Researcher: The target is a cyclase from the Terrabacteria group: MATMFVKHTVNDYASWKRVYDDFAQYRKENGVTGASVHRDAADPNTLVVTHQFGSLSQAQAFANSEELKSTMEKAGVSGPPEIWFTEDVESTPY

The starting antibody Fv, numbered sequentially along each chain, is: VH: QVQLVQSGAEVKKPGASVKVSCKAFGYTFTNSTIHWVRQAPGQGLEWVGWIHGGVDLLNYAQKFQGRVTMTRDTSISTAYMELSRLRSDDTAVYYCARWILGRGALDIWGQGTMVTVSS VL: DIQMTQSPSSVSASVGDRVTIACRASESINNRLNWYQQRPGKAPQLLIYAASNLQSGVPSRFSGSGSGTDFTLTINSLQPEDFATYYCQQNKGWSPTFGGGTKLEIK

Predicted starting complex, target first:
């Protein structure tokens, strides 16, 4: 299992969130099995978003898709994002 | 220390192509973007485009659409800019620069690559 | 693309003077405005980010202000090493464009 991390700044959170929520079906159809959205505590327009996948190759294919690129532009992502991948090791609910 | 090191000066004829390299040191190249900015002699800075070091994500200035190609080689932390169908007004110093998300700015610049287009 | 208009295109001033450089965006860019200094024969260097924040190592005689469409860079007590060209740059979107530059010449 793999996780894609995206860190980017947005022009307006509410506008971004509407576009992000509208993209939910595309995420599900393209291998996203879970997601989380985090706002930076000091700058709440800087976001860290996680997307979980069954495999690293699915995560890379999603990250390389034209649909994701166009959606980030539509959502008002300001400036280029940081993107990286991890292999999932554990997640512990308490 | 973070630095960007560019390939050497090039002299080209009109109609040729040029490919400039930019090798990154001291940070994780694949997480973020490299920008290309050019400066004609005696002129201002002109943004050409950016490429993400790790994924197929890039953006070109409209002026260069169809003539510029940006690529990368993650194994050697190197970005490339290729400009085709060169003309005399493409004569410029071409810089690469690292984008730093926390500041939203270009914090580290390469030394520049002079490209001269002349008959 | 967002157009950045810089004025003046050049200015001549003496050591110790106060100099103000203006930058105007074709649409609101909030505080997403950077200033760069380029000394002759050198690559540009980041001076100010997010309209008003000094990059590490930049002297306190430099300051930036503005938001929306109108921005200024101010140099108090001009020094000989401040002879350079200054560029603004917007970073609101995916096409971060530059102003035309202001050449500062020291008398």
């Amino acid at each position: 299992m793999a996780t894609m991390f995206v860190k980017h700044t947005v022009n307006d959170y509410a506008s971004w969130k509407r576009v992000y929520d509208d993209f939910a079906q595309y995420r599900k159809e393209n291998g996203v099995t879970g997601a989380s959205v985090h706002r930076d505590a000091a700058d709440p327009n800087t976001l860290v978003v996680t997307h979980q996948f069954g495999s690293l190759s699915q995560a890379q294919a999603f990250a390389n898709s034209e649909e994701l690129k166009s959606t980030m532009e539509k959502a008002g992502v300001s400036g280029p994002p940081e993107i990286w991948f991890t292999e999932d090791v554990e997640s512990t609910p308490y | 220390q973070v630095q960007l090191v560019q390939s050497g000066a090039e002299v080209k004829k009109p109609g040729a192509s040029v490919k400039v390299s930019c090798k990154a040191f001291g940070y994780t190249f694949t997480n973020s973007t490299i920008h290309w900015v050019r400066q004609a002699p005696g002129q201002g800075l002109e943004w050409v485009g950016w490429i993400h070091g790790g994924v197929d994500l890039l953006n070109y200035a409209q002026k260069f659409q169809g003539r510029v190609t940006m690529t990368r080689d993650t194994s050697i932390s190197t970005a490339y800019m290729e400009l085709s169908r060169l003309r005399s007004d493409d004569t410029a110093v071409y810089y690469c620069a690292r984008w730093i998300l926390g500041r939203g700015a270009l914090d580290i610049w390469g030394q520049g690559t002079m490209v001269t287009v002349s008959s | 693309d967002i157009q950045m208009t810089q004025s003046p295109s050049s200015v001549s001033a003496s050591v110790g003077d106060r100099v103000t450089i203006a930058c105007r965006a074709s649409e609101s860019i909030n505080n997403r405005l950077n200033w760069y200094q380029q000394r002759p024969g050198k690559a540009p260097q980041l001076l100010i980010y997010a309209a008003s924040n000094l990059q590490s190592g930049v002297p306190s005689r430099f300051s930036g202000s503005g938001s929306g469409t109108d921005f200024t860079l101010t140099i108090n007590s001009l020094q000989p090493e401040d002879f350079a060209t200054y560029y603004c740059q917007q970073n609101k979107g995916w096409s971060p464009t530059f102003g035309g530059g202001t050449k500062l010449e020291i008398k």

Modeller: Every structure and every effect on binding described here comes from computation, not experiment.

Researcher: The first candidate is VH D56F/W99L/L101F. On the target, VH Asp56 touches Asn64, VH Trp99 rests on Gly79 and Pro80, and VH Leu101 meets Lys7, His8 and Glu82. Does it retain less affinity than the start?

Modeller: Yes, it is predicted to retain less. VH Phe56 keeps the same contacts, VH Leu99 loses its hold, and VH Phe101 settles on target Glu82 and Trp84. Uncovering target Gly79 and Pro80 may be costly, though the swaps cannot be separated. The start remains the current lead.

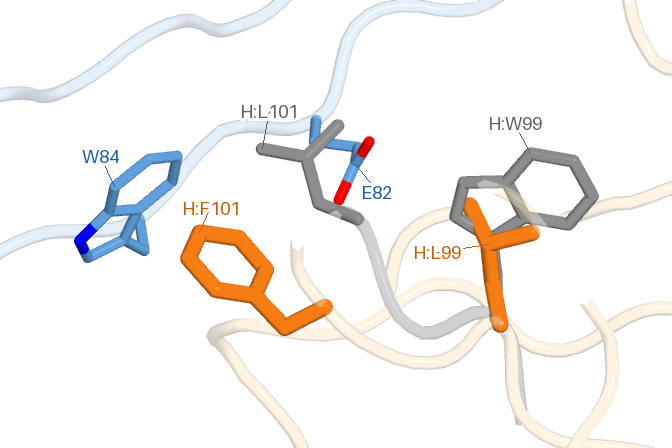
VH L101F and W99L near target Glu82 and Trp84, with the old binder laid onto the new pose, old side chains gray, new ones orange and target residues blue. Throughout, dashed lines are the polar contacts of just the one model drawn; the discussion ignores those that don't recur across predictions.

Researcher: VH Asn59 only grazes target Glu73. Where does VH N59Y land relative to the current lead?

Modeller: On par in predicted binding, so it is not kept. The tyrosine lies against target Lys69 and Glu73 and hydrogen-bonds to the latter. The cost of stripping water from those charges may cancel the gain.

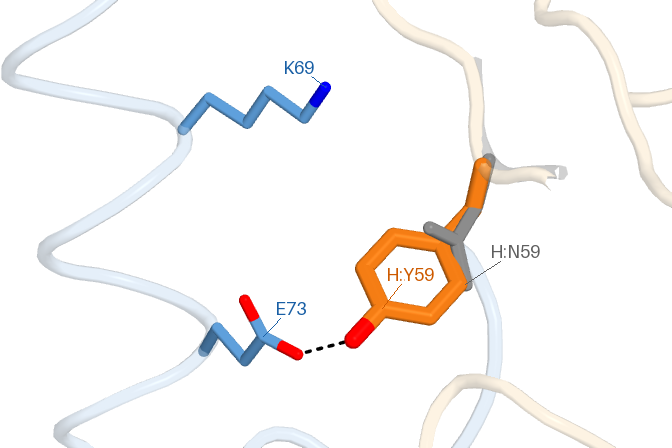
VH N59Y beside target Lys69 and Glu73.

Researcher: Evaluate VL N30I/W94F. VL Asn30 has no lasting contact. VL Trp94 touches target Lys69, Met72, Glu73, Val77, Gly79 and Pro81, and hydrogen-bonds to the backbone of Val77 and Gly79.

Modeller: It probably outperforms the start in modelled binding, and becomes the current lead. VL Ile30 reaches target Asn11, while VL Phe94 keeps most of the packing without the indole's hydrogen bonds. VH Asn59 also gains a bond to target Lys69. Either the added contact or the more compact ring could be responsible.

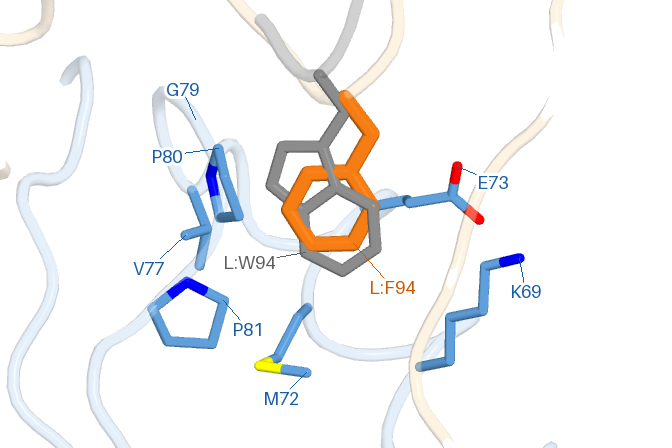
VL W94F among target Lys69, Met72, Glu73, Val77 and Gly79 to Pro81.

Researcher: VH Asp56 lies against target Asn64 and bonds to it through its own backbone, while VH Leu57 touches target Lys69, Met72 and Pro81. Which way does VH D56H/L57V shift affinity?

Modeller: Downward; predicted affinity drops. VH His56 preserves the old contacts, but VH Val57 reaches only target Lys69, and VH His52 loses its bond to target Pro81. Valine may be too short to span the helix and loop.

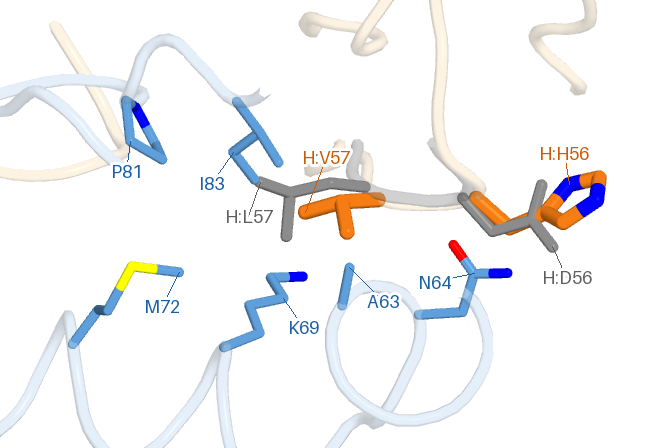
VH D56H/L57V with target Asn64, Lys69, Met72 and Pro81.

Researcher: VH Asn59 now bonds to target Lys69, and VH Trp99 covers target Gly79 and Pro80. With VH N59Y/W99M, would binding get stronger?

Modeller: No, it is predicted to weaken greatly. VH Tyr59 finds no stable partner, and VH Met99 touches only target Pro80. A flexible chain probably replaces a broad ring poorly against this loop. Still, the earlier neutral tyrosine swap now removes a hydrogen bond, so both may contribute.

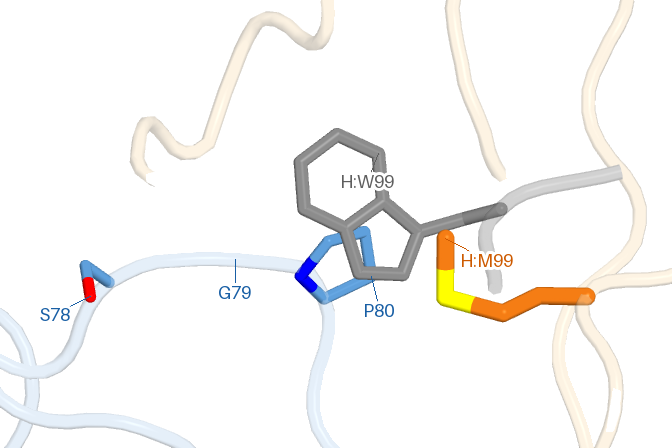
VH W99M beside target Ser78, Gly79 and Pro80.

Researcher: Next is VH W50A/L57Y with VL F94M. VH Trp50 rests on target Pro80, while VH Leu57 and VL Phe94 bridge the target's Lys69 helix and the following loop. Does this candidate retain less affinity?

Modeller: Yes, its computed affinity is lower. The pose shifts, VH Ala50 loses contact, VH Tyr57 touches only target Pro81, and VL Met94 lies on target Ser78 and Gly79. Reduced packing on both the helix and Pro80 plausibly explains it, with no single swap to blame.

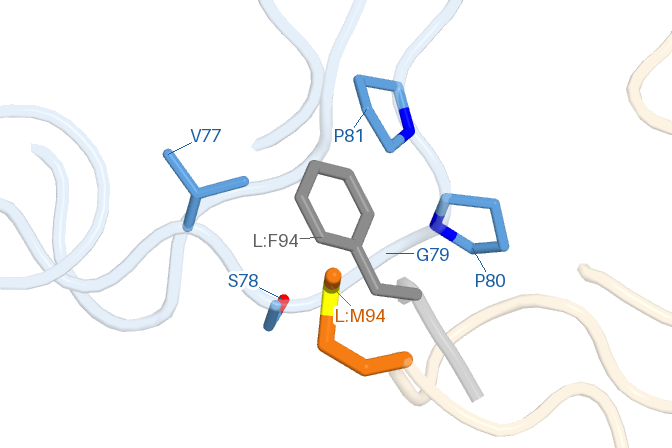
VL F94M near target Val77 to Pro81, with the old binder laid onto the new pose.

Researcher: VH His52 bonds to the backbone of target Pro81 and touches Ile83. VH Leu57 spans helix and loop, and VH Leu101 meets target Lys7, His8, Pro81 and Glu82. Where does VH H52P/L57V/L101I land?

Modeller: Far below the current lead in predicted binding. VH Pro52 disengages, VH Val57 keeps only target Lys69, and VH Ile101 only target Lys7 and His8. The backbone bond between VH Asn31 and target Ile83 also goes. Proline cannot donate histidine's hydrogen bond, which is likely part of a combined loss.

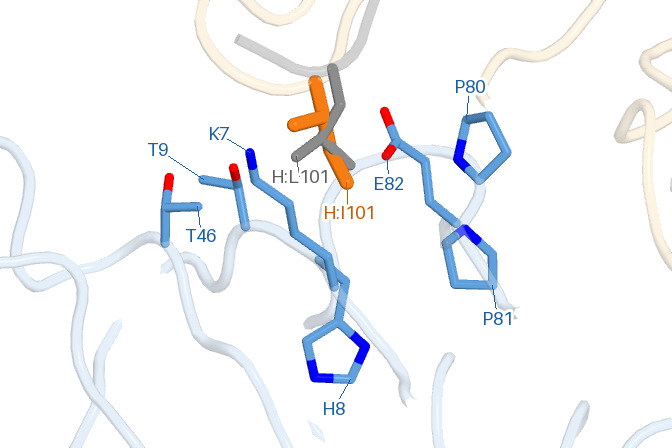
VH L101I with target Lys7, His8, Pro81 and Glu82.

Researcher: Evaluate VH T33Y with VL N91S. VH Thr33 sits on target Pro80, and the backbone of VL Asn91 bonds to target Ser78.

Modeller: It is expected to underperform the current lead by a wide margin. VH Tyr33 touches target Pro80 and Pro81 and bonds to the Pro81 backbone, while VH His52 loses its bond there and VH Asn31 its bond to target Ile83. VL Ser91 hardly reaches target Ser78. The tyrosine may crowd its neighbours, though the serine could also matter.

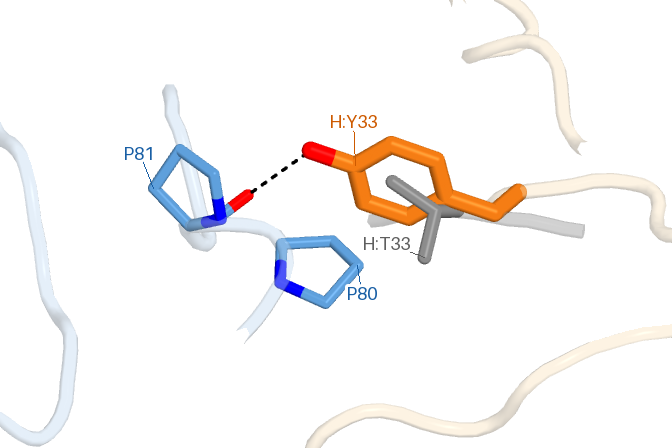
VH T33Y beside target Pro80 and Pro81.

Researcher: VL Ile30 leans on target Asn11. Predict the direction in which VL I30L shifts affinity.

Modeller: Neither direction; predicted affinity is about unchanged, and isoleucine stays. Leucine touches the same residue, so either shape seems adequate, even though VH His52 and VH Leu101 lose contacts with target Pro81.

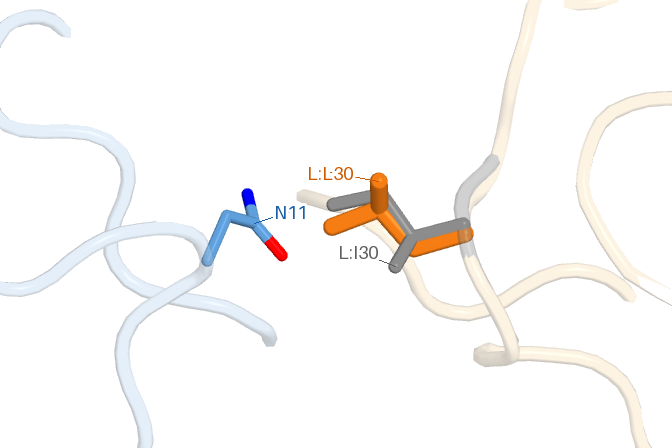
VL I30L beside target Asn11.

Researcher: VH Val55 nestles against target Ile83 and Phe85. Would VH V55L strengthen binding?

Modeller: No, modelled binding weakens sharply. Leucine touches the same residues, but hydrogen bonds vanish between VH Asn31 and target Ile83, and between VL Arg32 and target Ser78. The longer side chain may nudge the binder away from the strand.

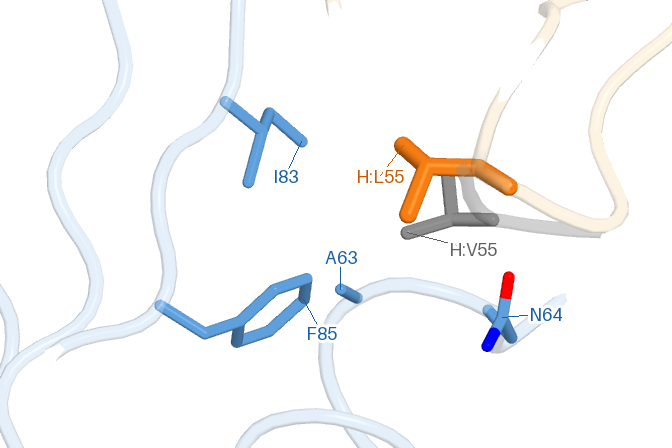
VH V55L with target Ala63, Asn64, Ile83 and Phe85.

Researcher: VH Leu58 bonds to target Lys69 through its backbone. Does VH L58Y retain less affinity?

Modeller: No, it is predicted to retain about the same, and is not adopted. The bond persists, presumably because it needs no particular side chain.

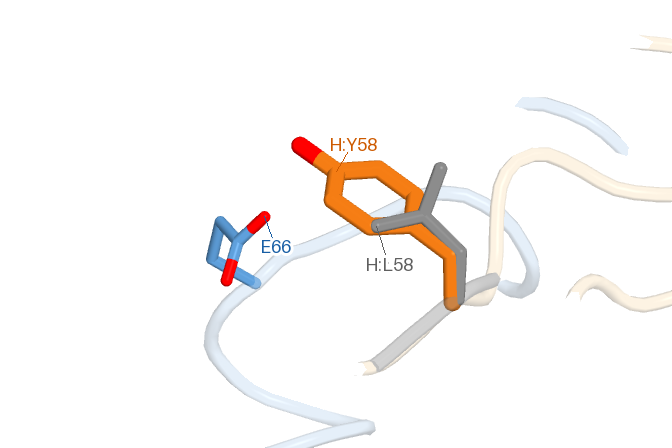
VH L58Y near target Glu66.

Researcher: VH Asn31 pairs backbone to backbone with target Ile83. Where does VH N31Q land?

Modeller: Level with the current lead in computed binding, so asparagine stays. Glutamine keeps the pairing, bonds to target Glu82 and touches Trp84, while VH Leu101 slips off target Pro81. The contacts do not clearly explain why nothing is gained.

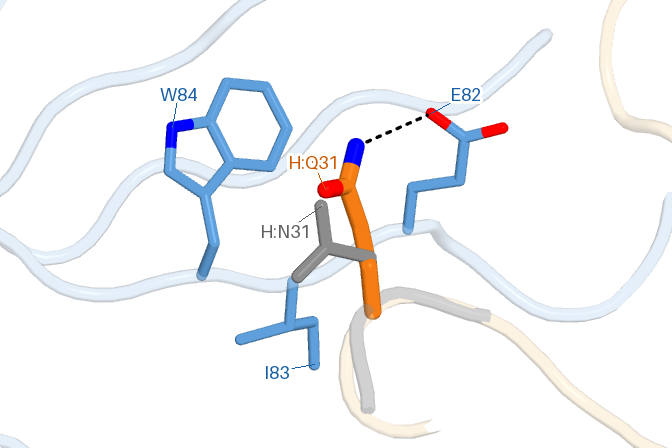
VH N31Q beside target Glu82, Ile83 and Trp84.

Researcher: VL Phe94 sits among target Lys69, Met72, Glu73, Val77 and Gly79. Evaluate VL F94Y.

Modeller: It is predicted to fall far short of the current lead. Tyrosine keeps target Val77 and Gly79 but leaves the helix, where VH Leu57 also loses Met72 and VH Asn59 loses Lys69. Since the larger tryptophan reaches that helix, the likely problem is the hydroxyl at the ring's tip rather than bulk alone.

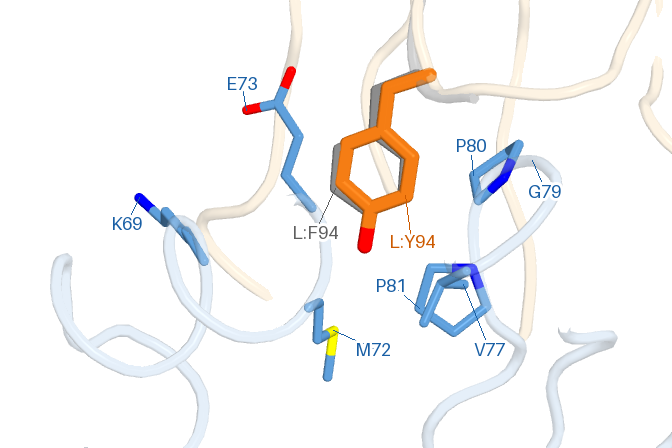
VL F94Y among target Lys69, Met72, Glu73, Val77 and Gly79.

Researcher: VH Leu101 touches target Lys7, His8, Pro81 and Glu82. Which way does VH L101V move affinity?

Modeller: Upward; predicted affinity rises, making this the current lead. Valine keeps all those contacts, and VH Trp99 gains a hydrogen bond to the backbone of target Pro80. The shorter side chain probably lets CDR-H3 settle closer.

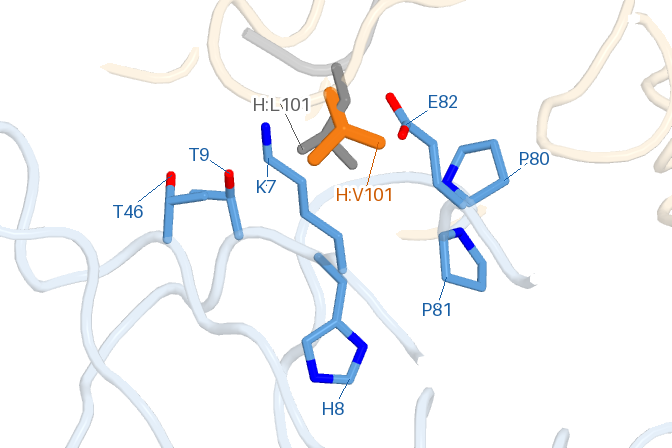
VH L101V with target Lys7, His8 and Pro80 to Glu82.

Researcher: VH Leu57 touches target Lys69, Met72 and Pro81, VL Asn91 has its backbone bond to target Ser78, and VL Pro96 makes no consistent contact. Would VH L57M with VL N91H/P96F bind more strongly?

Modeller: Yes, it is predicted to, and it becomes the current lead. VL Phe96 covers target Gly79 and Pro80, VL His91 adds a side-chain bond to target Ser78, and VH Met57 keeps target Lys69 and Pro81 but not Met72. Fuller enclosure of the loop is a plausible reason, though the credit belongs to the set.

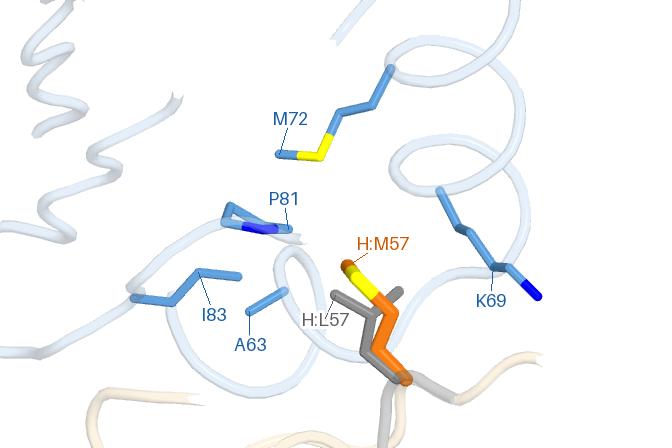
VH L57M with target Ala63, Lys69, Met72, Pro81 and Ile83.

Researcher: VH Ser32 just brushes target Glu82, and VH Leu58 offers its backbone to target Lys69. Does VH S32A/L58I retain less affinity?

Modeller: No, its expected affinity is about the same, and the current lead stands. Both contacts are unchanged, suggesting that neither side chain does much at the interface.

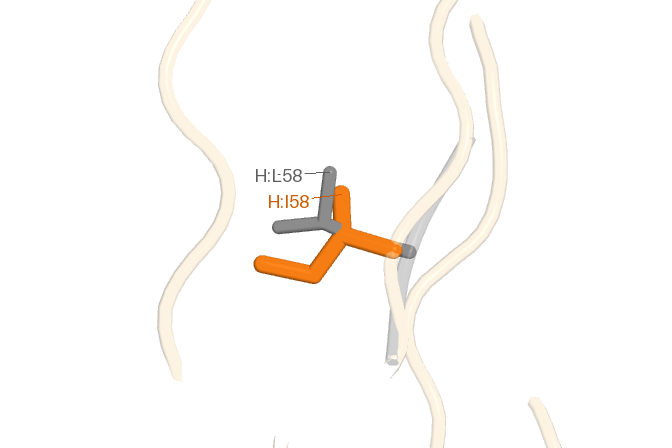
VH L58I, with no target residue close enough to be drawn.

Researcher: Which design is best overall?

Modeller: The one carrying VH L57M/L101V and VL N30I/N91H/W94F/P96F, predicted to bind far better than the start: VH: QVQLVQSGAEVKKPGASVKVSCKAFGYTFTNSTIHWVRQAPGQGLEWVGWIHGGVDMLNYAQKFQGRVTMTRDTSISTAYMELSRLRSDDTAVYYCARWIVGRGALDIWGQGTMVTVSS VL: DIQMTQSPSSVSASVGDRVTIACRASESIINRLNWYQQRPGKAPQLLIYAASNLQSGVPSRFSGSGSGTDFTLTINSLQPEDFATYYCQQHKGFSFTFGGGTKLEIK

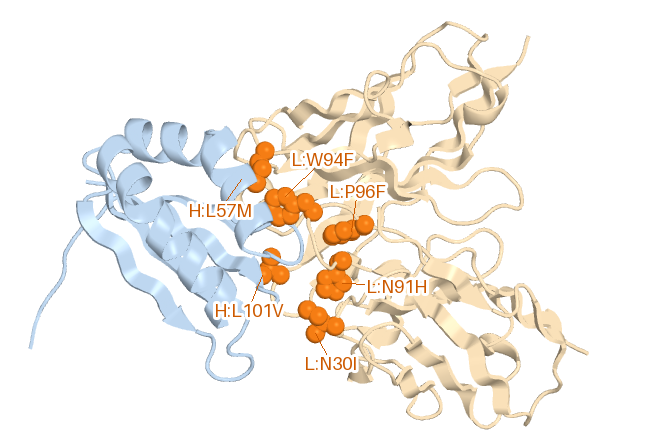
The whole final complex, with the target pale blue, the binder pale orange and side chains that differ from the start as orange spheres.

Researcher: What does this target want from a binder?

Modeller: The predictions favor aromatic rings around the target's Gly79 to Pro81 loop, where glycine and proline offer surfaces suited to flat side chains. VH Trp50, VH Trp99, VL Phe94 and VL Phe96 supply them, and VL Phe94 and VH Met57 also reach the adjacent helix.

Hydrogen bonds frame that core. VH His52 and the backbone of VH Asn31 engage the target backbone around Ile83, while VL Arg32 and VL His91 hold target Ser78. Against the strands, compact valine is favored over leucine at VH 55 and VH 101. VL 30 accepts isoleucine or leucine, and VH 31, 32 and 58 tolerate the swaps tried without benefit.

The predictions argue against tyrosine at VL 94 and leucine at VH 55. Less certainly, because those swaps come in groups, they disfavor removing the rings at VH 50, 52 or 99, shortening VH 57 to valine, or enlarging VH 33 to tyrosine.